# Side-chain swaps in a minibinder against a FeoA-like protein

The target was a bacterial ferrous iron transporter FeoA-like domain-containing protein.

Target sequence: MKQDKGVEEVLEFVWSQRERGSNSIRELLAIEEVAEEADIETLRRMAGNNLIRMDGDAVVLSSDGEKLAEAAIRRHRLAERLLTEVLSMDAESIEKNACSFEHTLSHEVTDSICTLLGHPPTCPHGLPIPKGDCCRKTGGELKPILQQLSALDVGETGRIAFIVSNVHSRLDKLGTLGIVPGSSVRVHQKRPAFVIQIGETTLALDPEIIKEIYVKKIF

Starting binder sequence: NEDDEEKREKLKPLMKGLLKLAKDLKDEGYSMIQIQNVAYIIFLLFPGDDDDTQKAFKEFLKIFKSQ

The predicted pose of the binder on its target:
Amino acid sequence: MKQDKGVEEVLEFVWSQRERGSNSIRELLAIEEVAEEADIETLRRMAGNNLIRMDGDAVVLSSDGEKLAEAAIRRHRLAERLLTEVLSMDAESIEKNACSFEHTLSHEVTDSICTLLGHPPTCPHGLPIPKGDCCRKTGGELKPILQQLSALDVGETGRIAFIVSNVHSRLDKLGTLGIVPGSSVRVHQKRPAFVIQIGETTLALDPEIIKEIYVKKIF
Amino acid sequence: NEDDEEKREKLKPLMKGLLKLAKDLKDEGYSMIQIQNVAYIIFLLFPGDDDDTQKAFKEFLKIFKSQ
């Protein structure tokens, strides 16, 4: 069972505050995001539940609190990484949306994101991403679940997973051509032009567009 | 059958969370395709086969576009 959102958020901030060299309760409760979810009585309940220890103005994670905080931080930083890779978001939008979204991610989905992204060591802000089971079980080379469209051979079929572009109008134009997440594409030829079949349509794609499309090979 | 029902119960909160994220991203000016990128990847990573992914994603799109 997942912990209360407010408790997980407090643990997350205790962890990140520690990374910045602080353990002050006063400073913790002054953080707007924390103050929206918690007060001193919340911290006393968390201490009573053995998630933290309080000593004067100091707060320290217990063993159980450490595990929950580490899981929350890992989930948060992987969500940030995913949003950065897929959306090209600015830093403020990434953190806000990651924080709002992370609570919907199960441990299993979080590890799948980690694997998809190649077990990234750091978040977009340069902070370390705690390792999970998927990171420790990998003894050899990982085969990516997703690959660029260019990696498919003639006659192979892929399902479009995402399209990476910083140009908003290009994404709209690709959409009108049926090049959207979930669509099935078959590679017709790769030279002299890269030609795909999507639905009943055959399209020649510029090299610049081909490297923006990521697929999961099917069949 | 019972495993399928368990998957549906785990899918409900994920769908709700993704719909909320999608609305926030739309309000921030992200395009429909950008929002679809995020949603599709998450459904793709959710346990199930290709048919499960396509069904979940189509349902997401129906709900999101109706808002």

Nothing was measured at the bench; all structures and effects on binding were computed predictions.

## Step 1: p.Val38Phe

The swap p.Val38Phe, in the binder's second helix, scored about level with the starting design, which remained the reference for comparison. Valine had rested against target Leu83, Val86 and Leu87, and phenylalanine also reached Leu82 and Phe101. Losses elsewhere, including binder Ile33's contacts with target Leu171 and Val180, may have offset that gain.

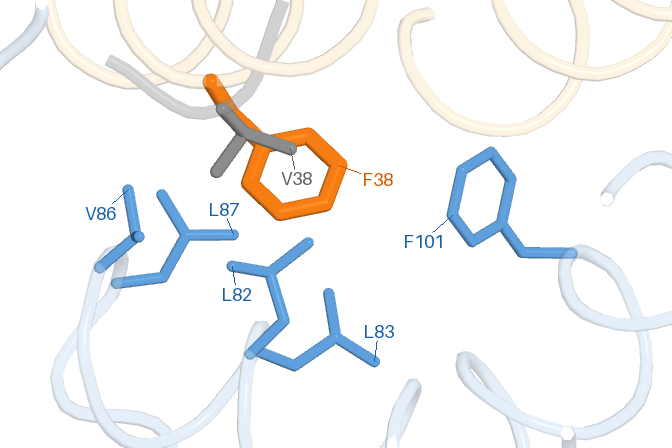
The p.Val38Phe site, with the old side chain in gray, the new one in orange, and target Leu82, Leu83, Val86, Leu87 and Phe101 in blue. Only one of the repeated predictions is pictured each time, with dashes for its possible hydrogen bonds; the text follows the consensus of the predictions, so the two can differ.

## Step 2: p.Gln34Val and p.Ile41Trp

Together, p.Gln34Val and p.Ile41Trp came out far behind in the prediction and were dropped. In the reference's second helix, Gln34 hydrogen-bonded to the backbone of target Leu87, while Ile41 lay against target Leu82, Val86 and Phe162. The variant could not be placed reliably, so a lost bond and crowding by tryptophan both remained possible causes.

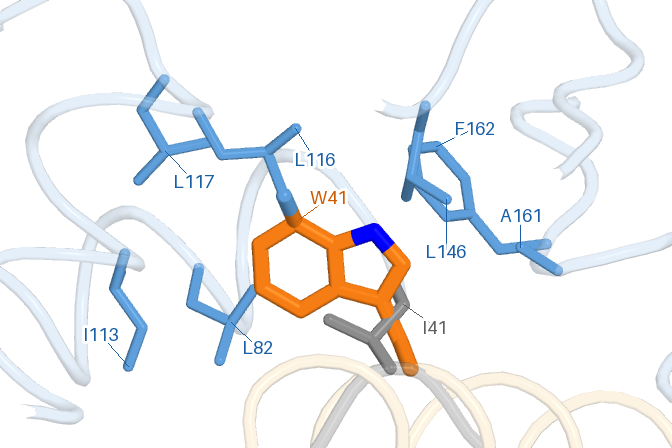
The p.Ile41Trp swap among target residues including Leu82, Ile113 and Phe162.

## Step 3: p.Val38Asn

Predicted affinity was lower with p.Val38Asn, so valine stayed. Of valine's target partners, asparagine kept Leu87 but lost Leu83 and Val86, and neighboring binder Asn37 also stopped packing against Val86. A polar amide probably suited this oily patch poorly.

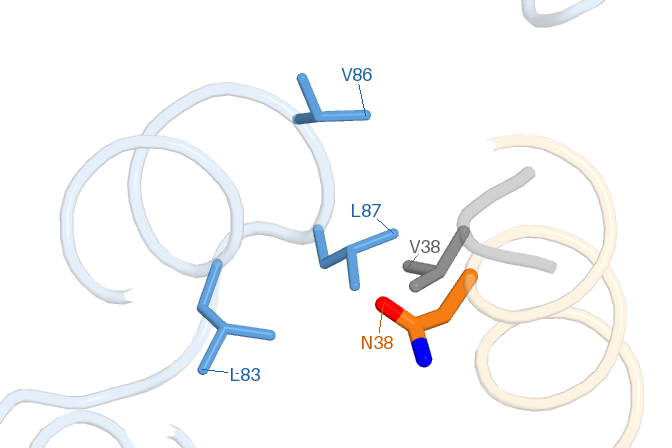
The p.Val38Asn swap beside target Leu83, Val86 and Leu87.

## Step 4: p.Val38His

The p.Val38His variant scored far below the reference and was set aside. No trustworthy model of the complex emerged. Since the larger phenylalanine had been tolerated, histidine's polarity seemed a likelier problem than its size among target Leu83, Val86 and Leu87.

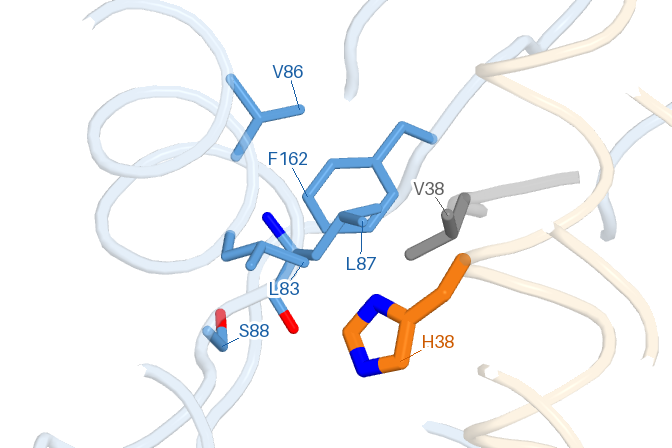
The p.Val38His swap with target Leu83, Val86, Leu87, Ser88 and Phe162.

## Step 5: p.Lys20Arg and p.Tyr40Ile

Combining p.Lys20Arg with p.Tyr40Ile was predicted to diminish binding sharply, and neither was kept. Binder Lys20, in the first helix, had only grazed target Ser100, whereas Tyr40, in the second, covered target Arg159, Ala161, Pro181 and Gly182. That made the tyrosine's loss the stronger suspect, though the paired swaps and an uncertain binding mode prevented a firm assignment.

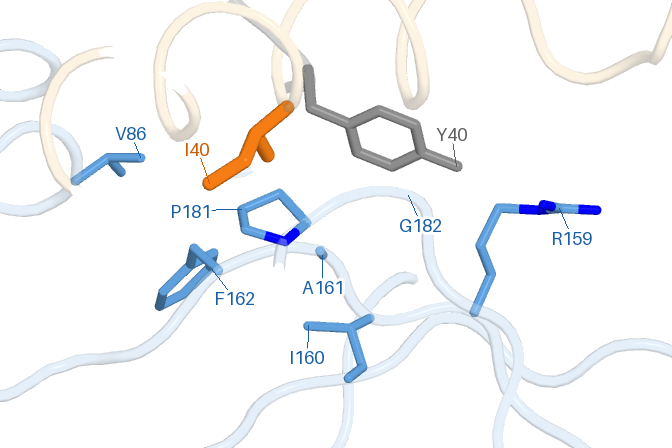
The p.Tyr40Ile swap near target residues including Arg159, Ala161 and Pro181.

## Step 6: p.Glu28Trp and p.Tyr40Leu

The pair p.Glu28Trp and p.Tyr40Leu fell far behind in the prediction, leaving the reference unchanged. Glu28, in the binder's first helix, had hydrogen-bonded to target Asn97. Replacing that polar group, or trading the flat ring at binder position 40 for a branched chain, could have done the damage; there was no dependable structure to inspect.

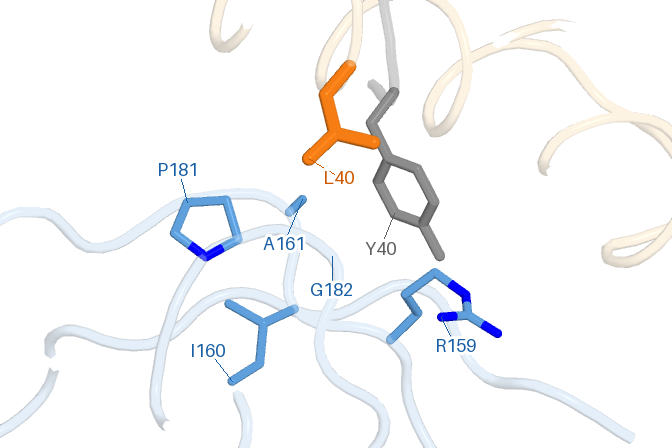
The p.Tyr40Leu swap with target Arg159, Ile160, Ala161, Pro181 and Gly182.

## Step 7: p.Tyr30Glu

On its own, p.Tyr30Glu was expected to hurt binding severely and was discarded. Tyr30, in the loop between the binder's first two helices, had leaned on target Met89. A charged carboxylate was plausibly a poor replacement for a ring beside methionine, although the variant's position on the target was unresolved.

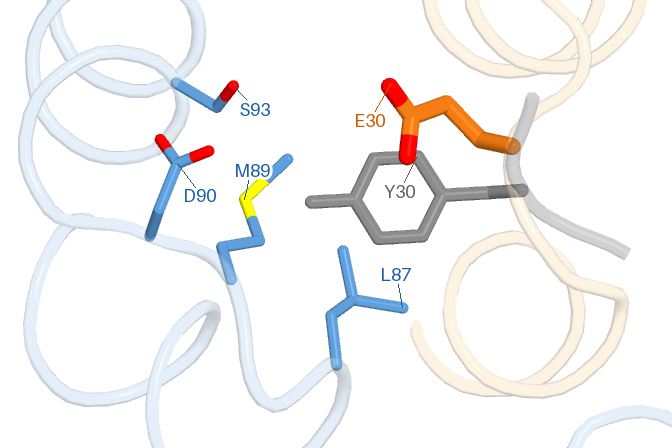
The p.Tyr30Glu variant laid onto the reference's pose, with target Leu87, Met89, Asp90 and Ser93.

## Step 8: p.Asn37Val and p.Ile42Tyr

With p.Asn37Val and p.Ile42Tyr in the second helix, predicted affinity was much lower, and the reference held. Binder Asn37 had hydrogen-bonded to the backbone of target Ile163, and binder Ile42 had touched target Leu82 and Phe101. Valine's side chain could not supply that bond, and tyrosine added bulk and a hydroxyl. Either might explain why no convincing complex was found.

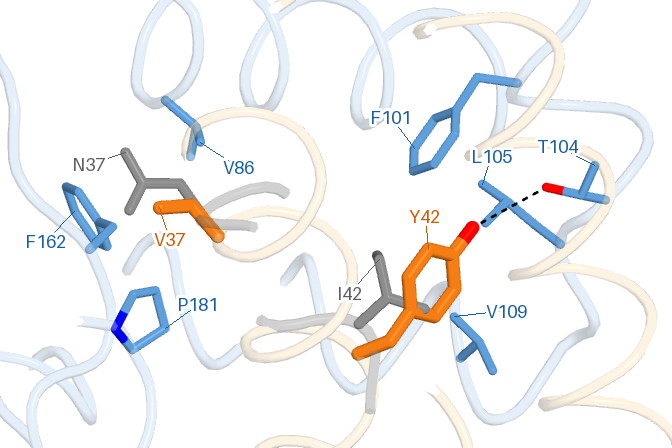
The p.Asn37Val and p.Ile42Tyr swaps amid target residues including Val86, Phe101 and Phe162.

## Step 9: p.Leu21Phe

The first-helix swap p.Leu21Phe came out ahead in the prediction and became the reference. Leucine had contacted target Asn97 and Phe101; phenylalanine retained both and extended to Leu83 and Ser100. The larger ring appeared to fill this site more fully, even though binder Val38 gave up its own contact with target Leu83.

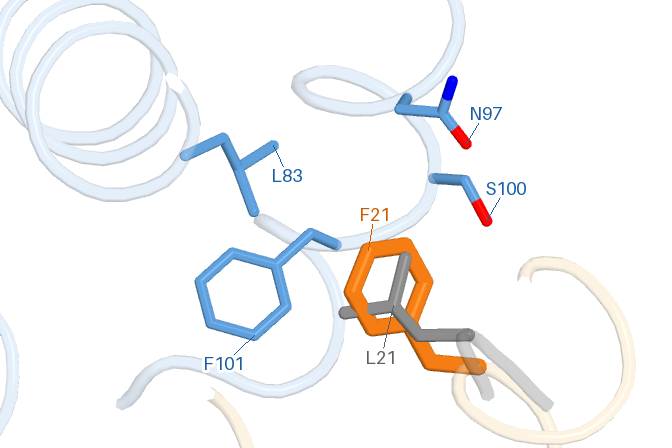
The p.Leu21Phe swap beside target Leu83, Asn97, Ser100 and Phe101.

## Step 10: p.Gln54Asn

The third-helix swap p.Gln54Asn scored below the new reference and was not retained. Glutamine had packed against target Arg159 and hydrogen-bonded to the backbone of Gly182. Asparagine, one carbon shorter, merely brushed Arg159, suggesting that the same amide lacked the necessary reach.

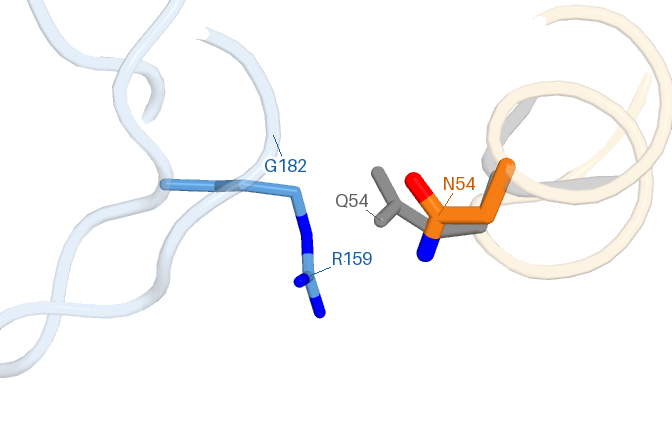
The p.Gln54Asn swap near target Arg159 and Gly182.

## Step 11: p.Asn37Ile and p.Leu44Tyr

Predicted affinity dropped steeply with p.Asn37Ile and p.Leu44Tyr, so both were left behind. Leu44, in the binder's second helix, had met target Leu146 and Lys216, but the variant's contacts could not be read with confidence. As in step 8, binder position 37 lost its hydrogen-bonding amide, a suggestive pattern that neither pair isolated.

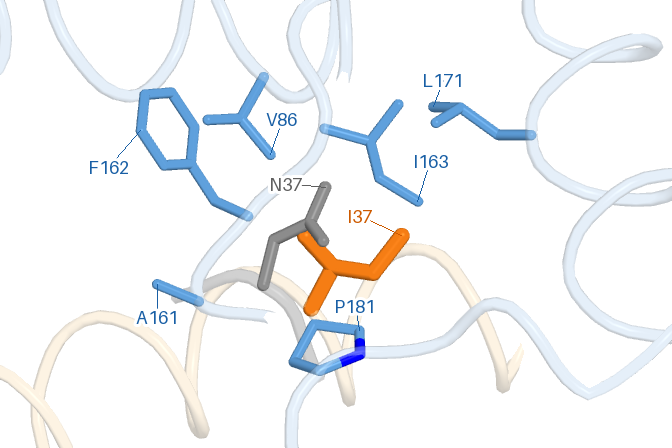
The p.Asn37Ile swap among target residues including Val86, Phe162 and Ile163.

## Step 12: p.Leu44Phe

The single swap p.Leu44Phe was predicted to diminish binding, and leucine remained. The ring kept contact with target Lys216 but lost Leu146. Binder Ile33, Gln36 and Tyr40 also parted from target Val180, Pro181 and Arg159, respectively, as though the extra bulk had shifted how the second helix sat.

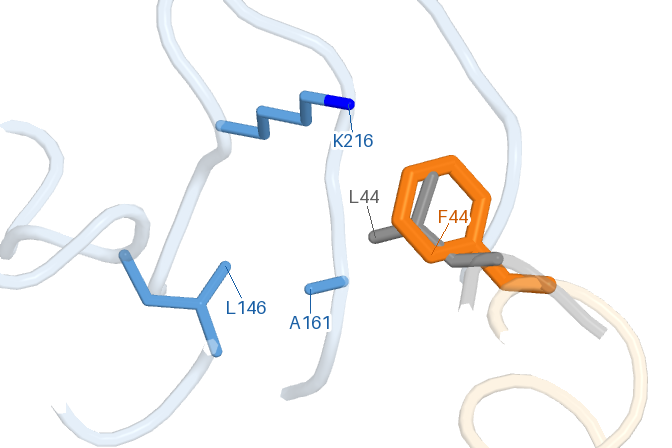
The p.Leu44Phe swap with target Leu146, Ala161 and Lys216.

## Step 13: p.Val38Met and p.Tyr40Gln

A variant carrying p.Val38Met and p.Tyr40Gln scored far below the reference and went no further. Binder Val38 had been touching target Leu87 and Phe101, while binder Tyr40 lay across the patch around target Ala161 and Pro181. Glutamine may have been too polar there, but with the complex poorly defined, methionine could not be cleared either.

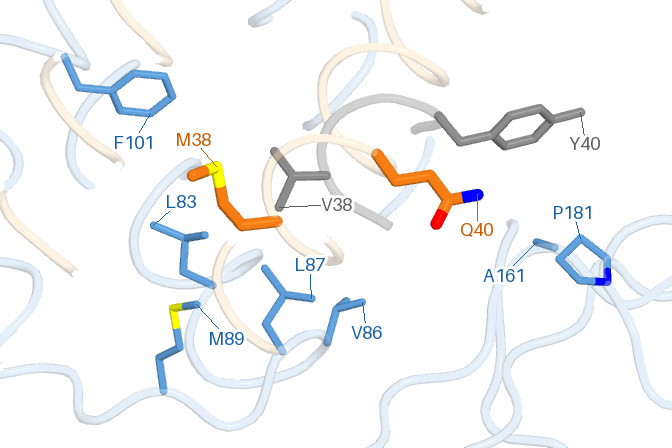
The p.Val38Met and p.Tyr40Gln swaps near target residues including Leu87, Phe101, Ala161 and Pro181.

## Step 14: p.Tyr40Met and p.Leu45Ile

Predicted affinity was essentially unchanged by p.Tyr40Met with p.Leu45Ile, and the reference stood. Methionine preserved tyrosine's target partners, and isoleucine, farther along the second helix, still met target Ser112 and Ile113. An aromatic ring thus seemed dispensable at binder position 40, at least in this pairing, perhaps because a long, flexible, nonpolar chain could cover the same surface.

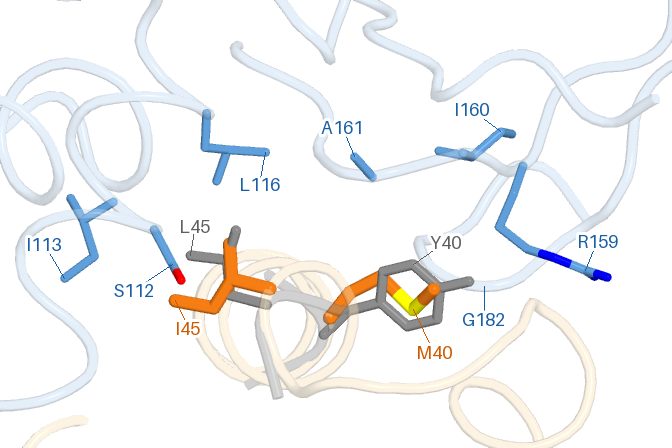
The p.Tyr40Met and p.Leu45Ile swaps with target residues including Ser112, Ile113, Arg159 and Ala161.

## Step 15: p.Ser31Thr and p.Tyr40Phe

The swaps p.Ser31Thr and p.Tyr40Phe came out behind in the prediction and were not adopted. Ser31, in the binder's loop, had skimmed target Leu171, whereas threonine found no lasting partner. Phenylalanine kept tyrosine's contacts and added target Ile160, so the contacts offered no clear explanation for the decline.

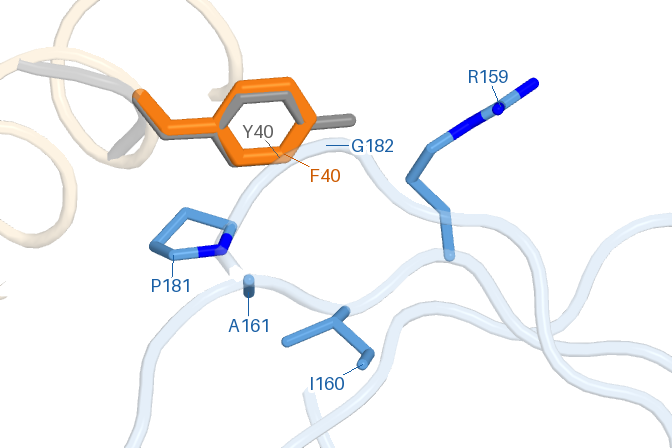
The p.Tyr40Phe swap beside target Arg159, Ile160, Ala161, Pro181 and Gly182.

## Step 16: p.Glu28Gln and p.Ser31His

Together, p.Glu28Gln and p.Ser31His were predicted to boost binding greatly, and both joined Phe21 in the reference. Binder Gln28 maintained the hydrogen bond to target Asn97 without glutamate's charge. Where serine had scarcely reached the target, histidine settled against target His168, Leu171 and Asp172 and hydrogen-bonded to the aspartate. Binder Gln34 also gained a bond to the backbone of target Ser165. The new contacts pointed toward histidine, whose ring can both pack and donate a hydrogen bond, but neither swap was tested alone.

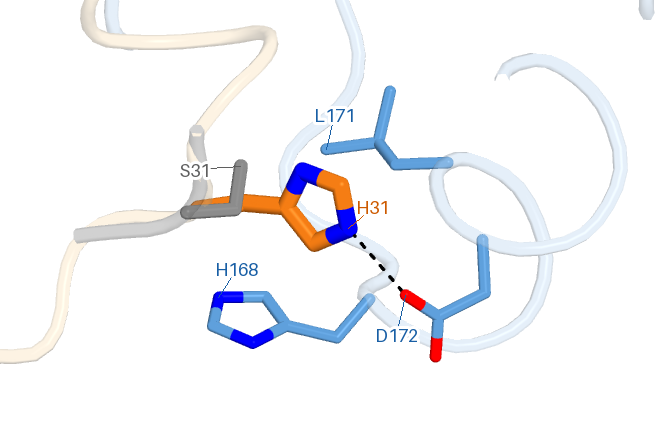
The p.Ser31His swap with target His168, Leu171 and Asp172.

## Step 17: p.Gln54Leu

The p.Gln54Leu variant scored about even with the updated reference, which kept its glutamine. Leucine gave up the backbone hydrogen bond yet packed against both target Arg159 and Gly182. Set beside the asparagine result, this suggested that staying in contact with that surface mattered more than the bond itself.

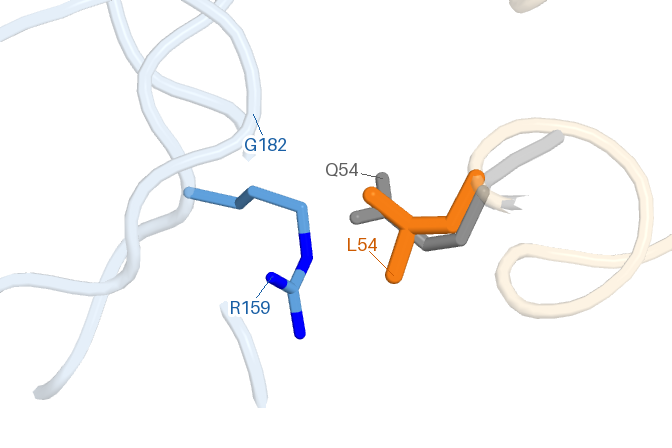
The p.Gln54Leu swap near target Arg159 and Gly182.

## Step 18: p.Tyr30Lys and p.Phe57His

Pairing p.Tyr30Lys with p.Phe57His was expected to hurt binding badly, and both were rejected. Binder Tyr30 had rested on target Met89, and Phe57, in the binder's third helix, on target Pro181. Each swap made a packing residue more polar, a plausible cause, but the modelled arrangement was too uncertain to show what happened.

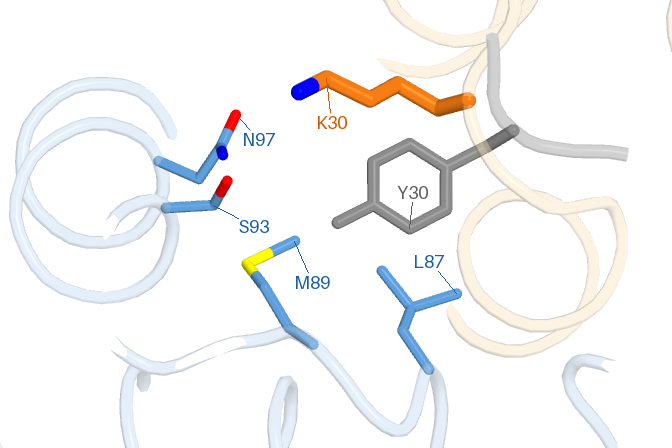
The p.Tyr30Lys swap, with the variant laid onto the reference's pose beside target Leu87, Met89, Ser93 and Asn97.

## The design with p.Leu21Phe, p.Glu28Gln and p.Ser31His

The best design overall came from step 16 and carried these three swaps. It scored far above the starting binder, and its interface was predicted with confidence.

Final binder sequence: NEDDEEKREKLKPLMKGLLKFAKDLKDQGYHMIQIQNVAYIIFLLFPGDDDDTQKAFKEFLKIFKSQ

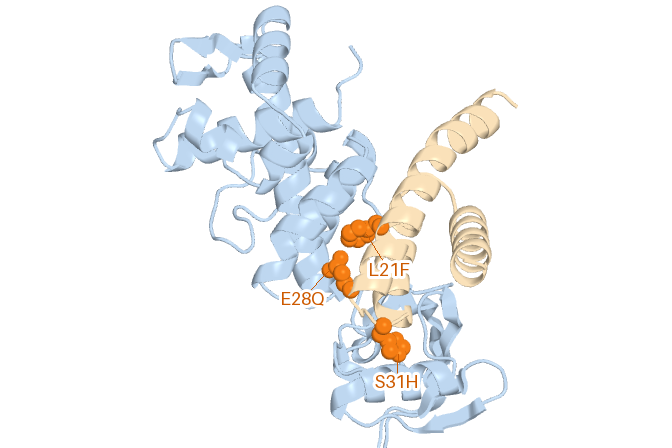
The whole final complex, with the target in pale blue, the binder in pale orange, and the side chains from p.Leu21Phe, p.Glu28Gln and p.Ser31His as orange spheres.

## What the predictions favored against this target

The predictions favored a largely nonpolar face on the binder's second helix. Val38, Ile41 and Ile42 covered the patch formed by target Val86, Leu87, Phe101 and Phe162, and binder Leu44 and Leu45 extended the footprint to target Leu146 and Ile113. Alongside them, the amides of binder Gln34 and Asn37 bonded to the target's backbone.

Around target Arg159, Pro181 and Gly182, coverage appeared to count most. Binder position 40 accepted tyrosine or, paired with Ile45, methionine, and position 54 accepted glutamine or leucine.

The predicted gains came from the binder's first helix and the following loop: phenylalanine at 21 against target Leu83 and Phe101, and the combination of glutamine at 28 and histidine at 31, bonded to target Asn97 and Asp172, respectively.

Single swaps argued against polar residues at binder position 38, glutamate in place of the aromatic Tyr30, a bulky ring at 44 and a shortened amide at 54. Replacing Asn37, or putting isoleucine, leucine or glutamine at 40, also looked risky, although that evidence came only from paired swaps.